# A minibinder interface with a phosphotransferase IIA component

The target was the mannitol/fructose-specific phosphotransferase system IIA component from Bacillales.

Target sequence: MAGHEIIQLNPFILEEDIQRIQHSITKIKKERSHIKLKNHLISLFDPHLFQQNIYLYDEFEIIRLIGDKMVQLGFIENGGIDDIIGRERMSSTSFNNVAVPHSMHMNALKSAISIVLNDKPVKWGNNSIQIIALIALNKDERRIFRDIYDSFIKILSEPENVYLLLKSKNYNGFINSLLSLMEV

Starting binder: MSEFRREVRRLLEEIKEKGMSPEEAESFLRKFVSSSNKSLREGAKLVLLAIRFGIFSIDELLEIY

Modelled complex:
Amino acid sequence: MAGHEIIQLNPFILEEDIQRIQHSITKIKKERSHIKLKNHLISLFDPHLFQQNIYLYDEFEIIRLIGDKMVQLGFIENGGIDDIIGRERMSSTSFNNVAVPHSMHMNALKSAISIVLNDKPVKWGNNSIQIIALIALNKDERRIFRDIYDSFIKILSEPENVYLLLKSKNYNGFINSLLSLMEV
Amino acid sequence: MSEFRREVRRLLEEIKEKGMSPEEAESFLRKFVSSSNKSLREGAKLVLLAIRFGIFSIDELLEIY
């Protein structure tokens, strides 16, 4: 008898009800896509790769300090630090109030972004910056970085977003601000 | 494929086809960073930043987008 009850309900489905069901499905799909994007971005950050107020003589000393910690934690090998410094010597990776040091090679053991937030600017080449995002890439994880470019570059390209990120008091605050700035 | 992704691909393909130097590519892209077309404007900004960062080559960016 359960099959007869289901059949009888079909004749009363109105076109308006079908449209509401379709709208609800579209809304659920958008929510799932938003969660997936957030999870991909979070996977590139680590609380031990978040630092504040690092002031050294130049960008190369800062890269070595960050890189040494990434080596200690197993994200890159020691030779990866020299690769990142070498890339920075070819041309500054600073743009606006941000620097994004990285290797020309995708030789990271595990992909990650190491963050430094400074409450005062540091000299970085011929620029003055407050956010450092050292990007370490593993060649087998190229597709993850599409999400980084679509979201992370857009966020860093706007000065108001950079100022919001700089207000972060700790790692969780930084991650929450970053996630709130992502478009969905 | 989204309109944003189509504009990014189109810009990358033109840079590659014409063999633009980094300086030529920046000059080319700057024409569009103030475009009234949102997808073209945002695509040009993304490609300009990607060229400056130098993490991926033009061919690698075409594989991503």

However plausible they seem, the structures and binding effects described here were all computed, not measured.

## Helices 3 and 4 and the loop between them

The first mutant combined Leu46Met, Ile55Leu and Glu60Arg. In the starting binder, Leu46 grazed target Tyr149 and Asp150, Ile55 lay against target His102 and Tyr149, and Glu60 had no steady partner. The mutant was predicted to bind worse, so the starting design remained the current lead. No reliable model of the complex emerged, and the loss could not be assigned to any one change.

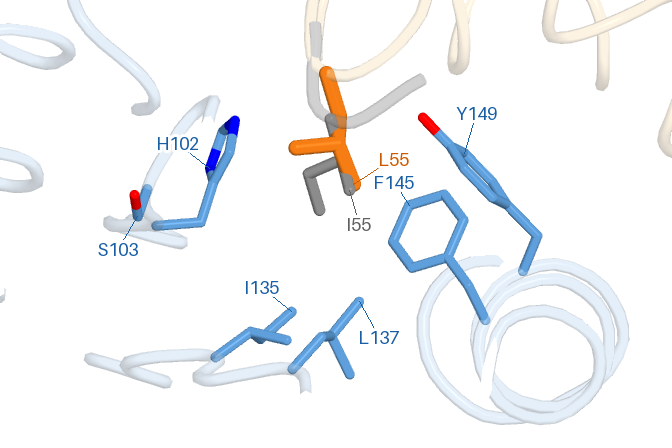
Ile55Leu near target His102, Phe145 and Tyr149, with the old side chain in gray, the new one in orange and target residues in blue. In every panel, a dashed line is a polar contact in that particular model; a bond that most other predictions lack is treated as absent in the text.

Glu60Leu gave the unpartnered position in helix 4 a hydrophobic side chain. Predicted binding was about the same, and the change was not kept. Leu60 reached target Met106 in a shifted pose, where other contacts formed but binder Ala50 left target Tyr149. The gains and losses may have offset each other.

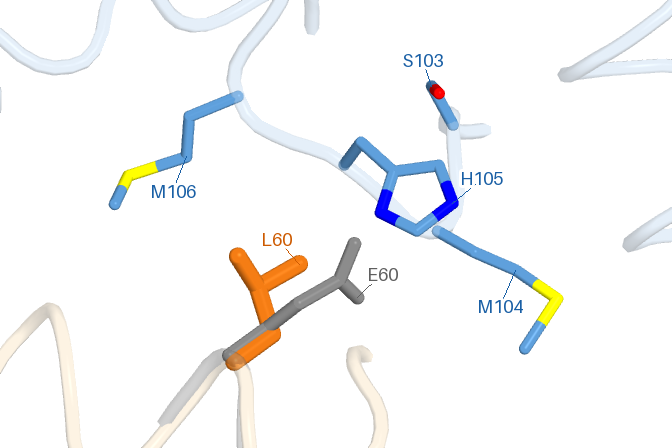
Glu60Leu near target His105 and Met106, with the old binder laid onto the new pose.

Arg5Ser, Phe53Asn and Tyr65Arg came together. Binder Arg5, in helix 1, had been close to the like charge of target Arg146, while Phe53 in helix 3 touched target Ile153 and the terminal Tyr65 touched target Arg146. The calculation disfavored this mutant, and it was dropped. Its placement was uncertain, although exchanging two aromatic rings for polar side chains plausibly removed useful packing.

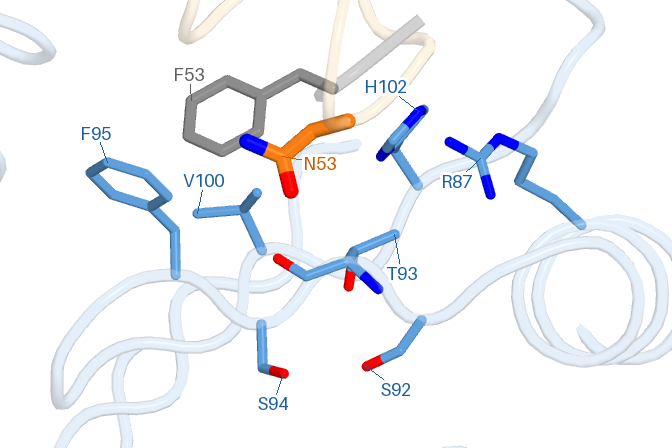
Phe53Asn near target Phe95, Val100 and His102, with the mutant laid onto the earlier pose.

## Around target Arg142 and Arg146

Arg5Ser was then tested alone, removing the positive charge beside target Arg146. It made no appreciable difference to predicted binding and was not retained. Ser5 only brushed Arg146, and the binder shifted so that its Ile55 met target Arg87 and Phe95. The preceding loss therefore probably involved the other two changes.

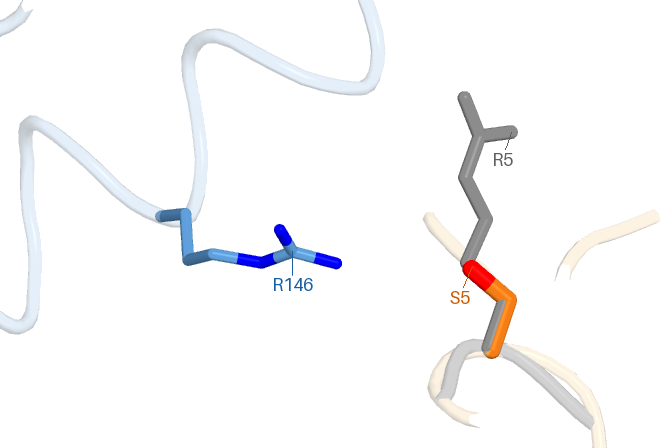
Arg5Ser beside target Arg146, with the old binder laid onto the new pose.

Glu60Gln neutralized the helix 4 glutamate, which lacked a lasting target contact. The calculation was indifferent, and the current lead stood. Although the mutant could not be placed reliably, the result agreed with Glu60Leu in suggesting that this charge mattered little in the starting design.

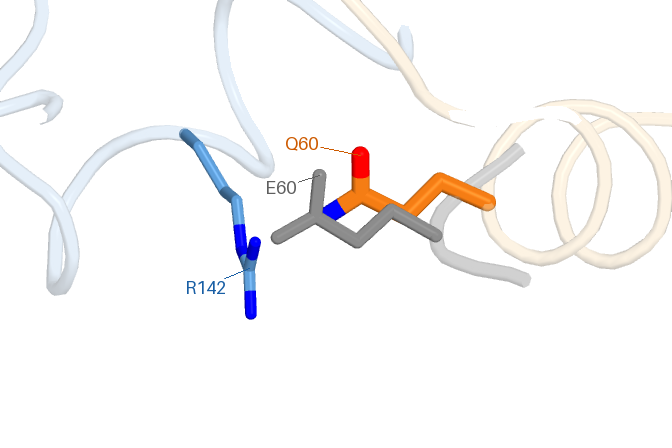
Glu60Gln beside target Arg142.

Ile64Ala shortened a helix 4 side chain that lightly touched target Arg146. This mutant was predicted to bind about as well as the current lead and was set aside. Ala64 settled against Arg146 as the pose shifted. Salt bridges formed elsewhere, but binder Glu42 also approached target Glu158, a repulsion that may have cancelled their benefit.

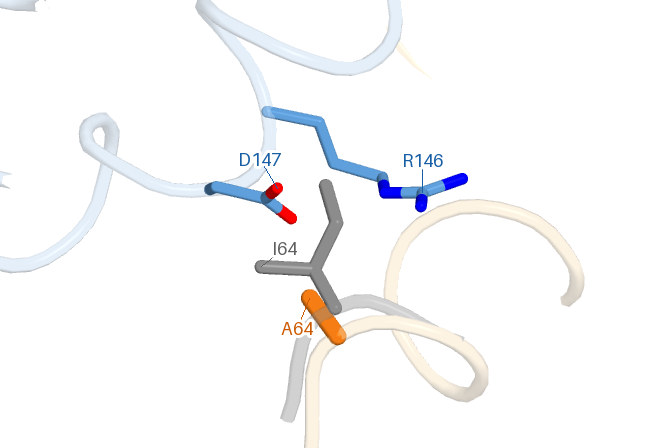
Ile64Ala near target Arg146 and Asp147, with the old binder laid onto the new pose.

## Along the binder from helix 3 to helix 4

Lys45Arg exchanged one basic residue for another in helix 3, where the lysine had no steady contact. The change was predicted to stabilize the complex, and this mutant became the current lead. Arg45 lay against target Phe95 and formed a salt bridge with target Glu158, probably helped by its longer reach and flat guanidinium group. The pose also shifted, pairing binder Arg5 with target Asp150.

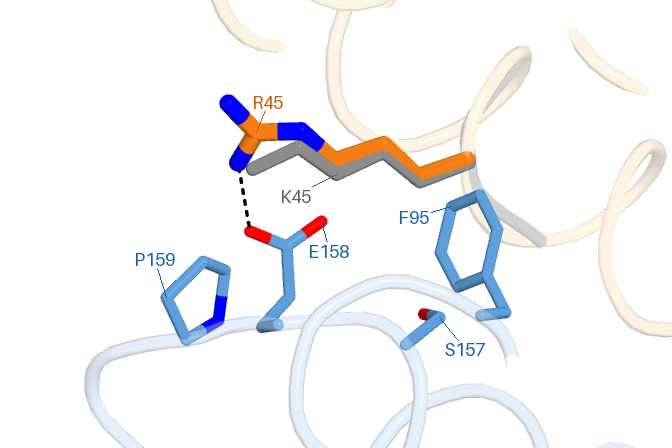
Lys45Arg near target Phe95 and Glu158, with the old binder laid onto the new pose.

Phe56Ser removed from the loop a ring that now rested against target Arg142, Phe145, Arg146 and Tyr149. Predicted binding was far worse, and the change was discarded. No dependable pose was found, but a small polar serine presumably could not cover this patch of aromatic rings and arginine side chains.

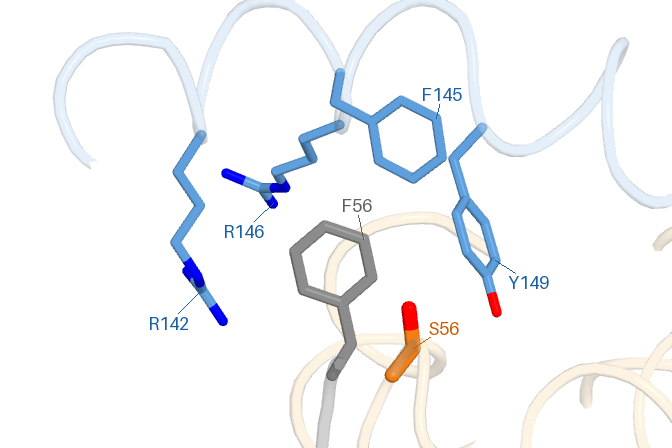
Phe56Ser near target Arg142, Phe145, Arg146 and Tyr149, with the mutant laid onto the earlier pose.

Glu60Asp shortened an acid that, in the current lead, formed a salt bridge with target Arg142. It was strongly disfavored by the calculation, so Glu60 stayed. The mutant's binding geometry was unresolved. A position that had tolerated changes while unpartnered may now have needed the full reach of glutamate.

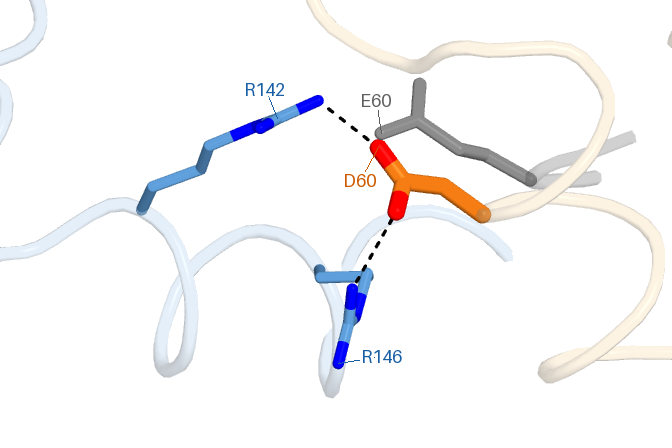
Glu60Asp near target Arg142 and Arg146.

Phe53Leu replaced a helix 3 ring that contacted target Val100, His102, Ile135, Phe145, Tyr149 and Ile153, at a residue whose backbone also hydrogen-bonded to His102. The mutant was predicted to bind far better and became the current lead, with Arg45 retained. Leu53 still lay against Val100 and His102, and its backbone now bonded to target Arg87 as well as His102. Binder Ile55 gained contact with target Phe145. The smaller side chain may have let the backbone and adjoining loop seat more comfortably.

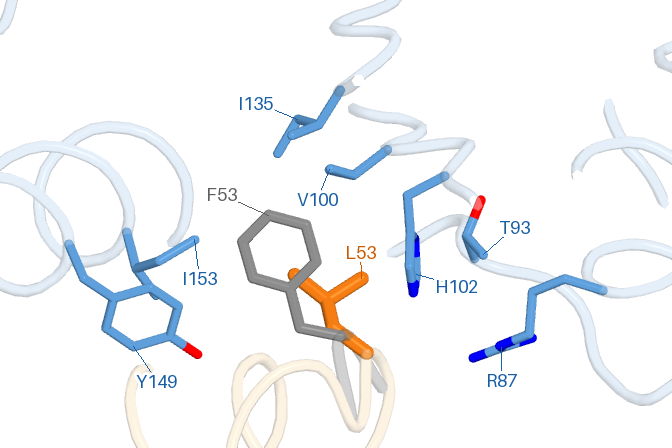
Phe53Leu among target Arg87, Val100, His102 and Tyr149.

## Charged and hydrogen-bonding positions

Leu46Ile, Arg52Glu and Glu60Asp were combined next. In helix 3, Leu46 had touched target Lys154, and Arg52 had hydrogen-bonded to the backbone of target Ser94 and, through its own backbone, to target Arg87. Glu60 had paired with target Arg142. The set was predicted to destabilize the complex greatly and was rejected. In a shifted pose, Ile46 met target Tyr149 and Ile153, Glu52 paired with target Arg87, and Asp60 with target Arg146. The salt bridges of binder Arg5 and Arg45 were lost, however, and the new ones apparently did not compensate. Glu60Asp had already been costly alone, so the effects of the other two changes remained unclear.

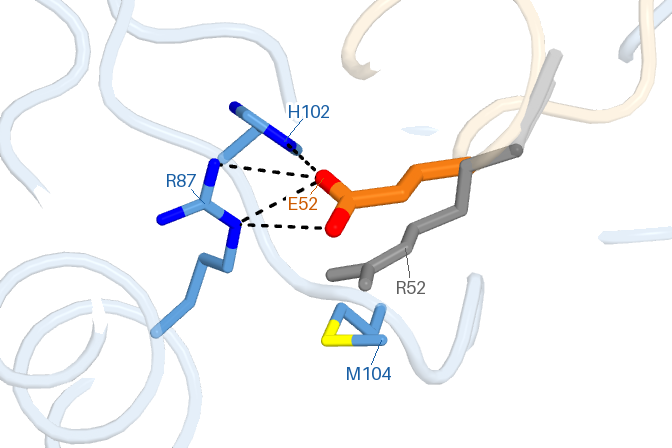
Arg52Glu near target Arg87, His102 and Met104, with the old binder laid onto the new pose.

Arg5Asp reversed the helix 1 charge that paired with target Asp150. The calculation strongly disfavored it, and the current lead was unchanged. Asp5 paired with target Arg146 instead, and the binder adopted a different pose. Serine had been tolerated here before the Asp150 bridge existed, so the cost may have come from losing that bridge, from drawing the binder toward another partner, or both.

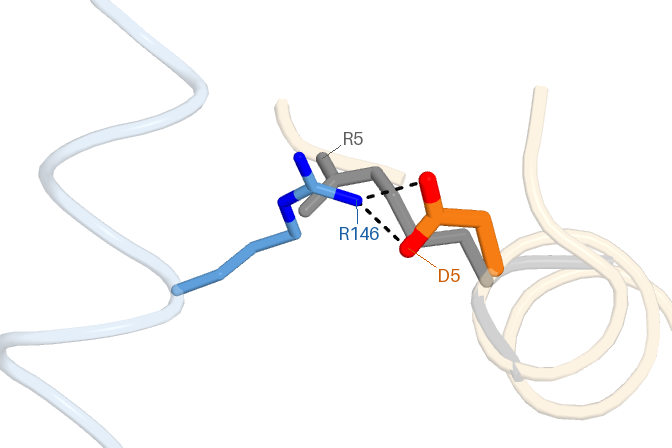
Arg5Asp beside target Arg146, with the old binder laid onto the new pose.

Arg52Lys conserved the charge of the residue that hydrogen-bonded to target Arg87 and Ser94. Predicted binding hardly moved, and Arg52 was kept. Lys52 preserved the backbone bond to Arg87 and leaned on target Ser94 and Phe95, suggesting that the hydrogen bond to Ser94 was replaceable.

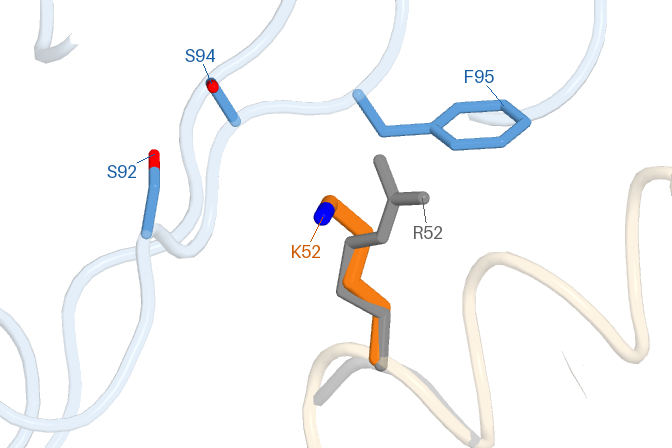
Arg52Lys near target Ser92, Ser94 and Phe95.

Arg45Val put a short, branched side chain in place of the arginine paired with target Glu158. This mutant was predicted to bind far worse and went no further. It had no well-defined pose, but valine could not have supplied the salt bridge, and it also tends to suit helices less well.

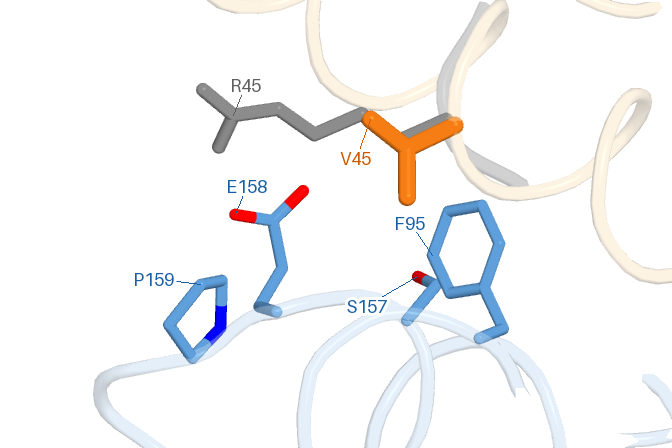
Arg45Val near target Phe95 and Glu158, with the mutant laid onto the earlier pose.

## The face opposite target Phe145 to Glu158

Another mutant carried Arg45His, Ile55Glu and Tyr65Phe. Arg45 had paired with target Glu158, and Ile55 had contacted target His102 and Phe145 while its backbone bonded to target Arg142. Tyr65 had both touched and hydrogen-bonded to target Asp150. A large destabilization of the complex was predicted, and none of the changes was kept. The binder could not be positioned with confidence. A lost salt bridge, a charge in a hydrophobic site and a missing hydroxyl were all possible causes.

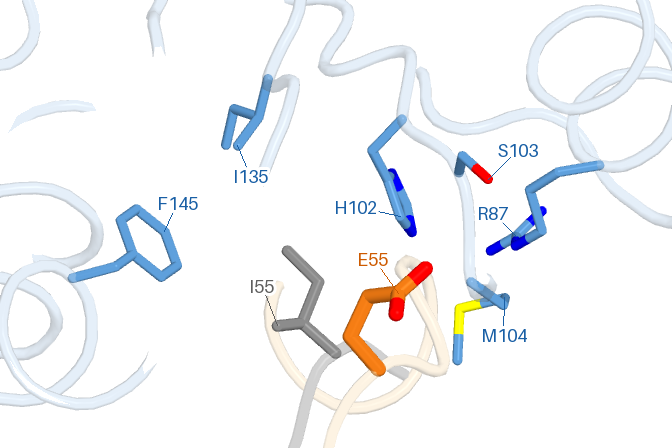
Ile55Glu near target His102, Ile135 and Phe145, with the mutant laid onto the earlier pose.

Leu49Ile and Ala50His, both in helix 3, were made together with Phe56Leu in the loop. Leu49 had contacted target Phe95, Ile153, Leu156 and Ser157, Ala50 had scarcely reached target Tyr149, and Phe56 had covered target Arg142, Phe145, Arg146 and Tyr149. The calculation strongly favored the combination, which became the current lead. Ile49 kept its predecessor's partners except Leu156. His50 extended across target Tyr149, Asp150 and Ile153 and hydrogen-bonded to Asp150, which lost its bridge to binder Arg5. Leu56 still touched Arg146 and Tyr149, offering hydrophobic bulk that serine had lacked. His50 may have filled space left empty by alanine, but no mutant isolated its contribution.

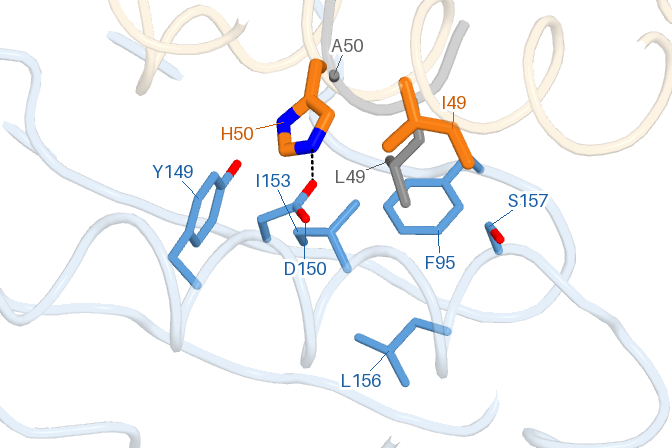
Leu49Ile and Ala50His near target Phe95, Tyr149, Asp150 and Ile153.

## The whole interface

This last mutant was the best design overall. It carried Lys45Arg, Leu49Ile, Ala50His, Phe53Leu and Phe56Leu, had a confidently modelled interface, and was predicted to bind far better than the starting binder.

Final binder: MSEFRREVRRLLEEIKEKGMSPEEAESFLRKFVSSSNKSLREGARLVLIHIRLGILSIDELLEIY

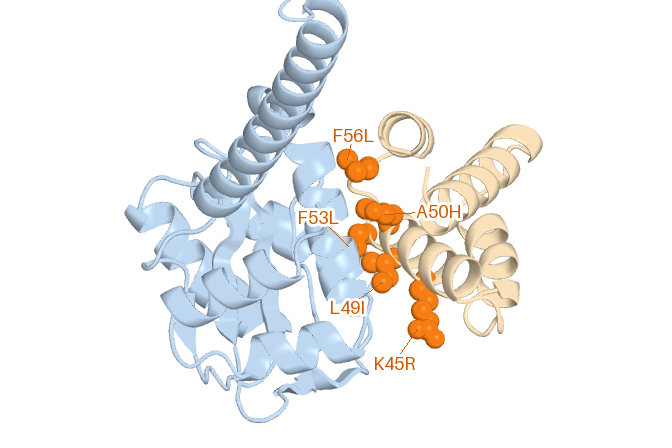
The final complex, with the target in pale blue, the binder in pale orange and side chains that differ from the start as orange spheres.

The predictions favored an aliphatic center on helix 3 and the following loop. Binder Leu46 and Ile49 covered the surface around target Ile153, while Ile55 and Leu56 met target Tyr149. At position 53, leucine was preferred to phenylalanine, fitting against target Thr93, Phe95, Val100 and His102 with backbone hydrogen bonds to target Arg87 and His102.

Around that center, the predictions favored long, complementary charges: arginine at 45 for target Glu158, and glutamate at 60 for target Arg142. The best model also paired binder Glu63 with target Arg146 and offered hydrogen bonds from binder His50 and Tyr65 to target Asp150, although these were not tested singly. Position 52 accepted either arginine or lysine.

The clearest choices to avoid, according to the calculations, were valine at 45, serine at 56 and aspartate at 5 or 60. Asparagine at 53 and glutamate at 55 were suspect too, but appeared only alongside other changes. New salt bridges did not by themselves ensure better predicted binding, particularly when the binder moved away from its existing partners as they formed.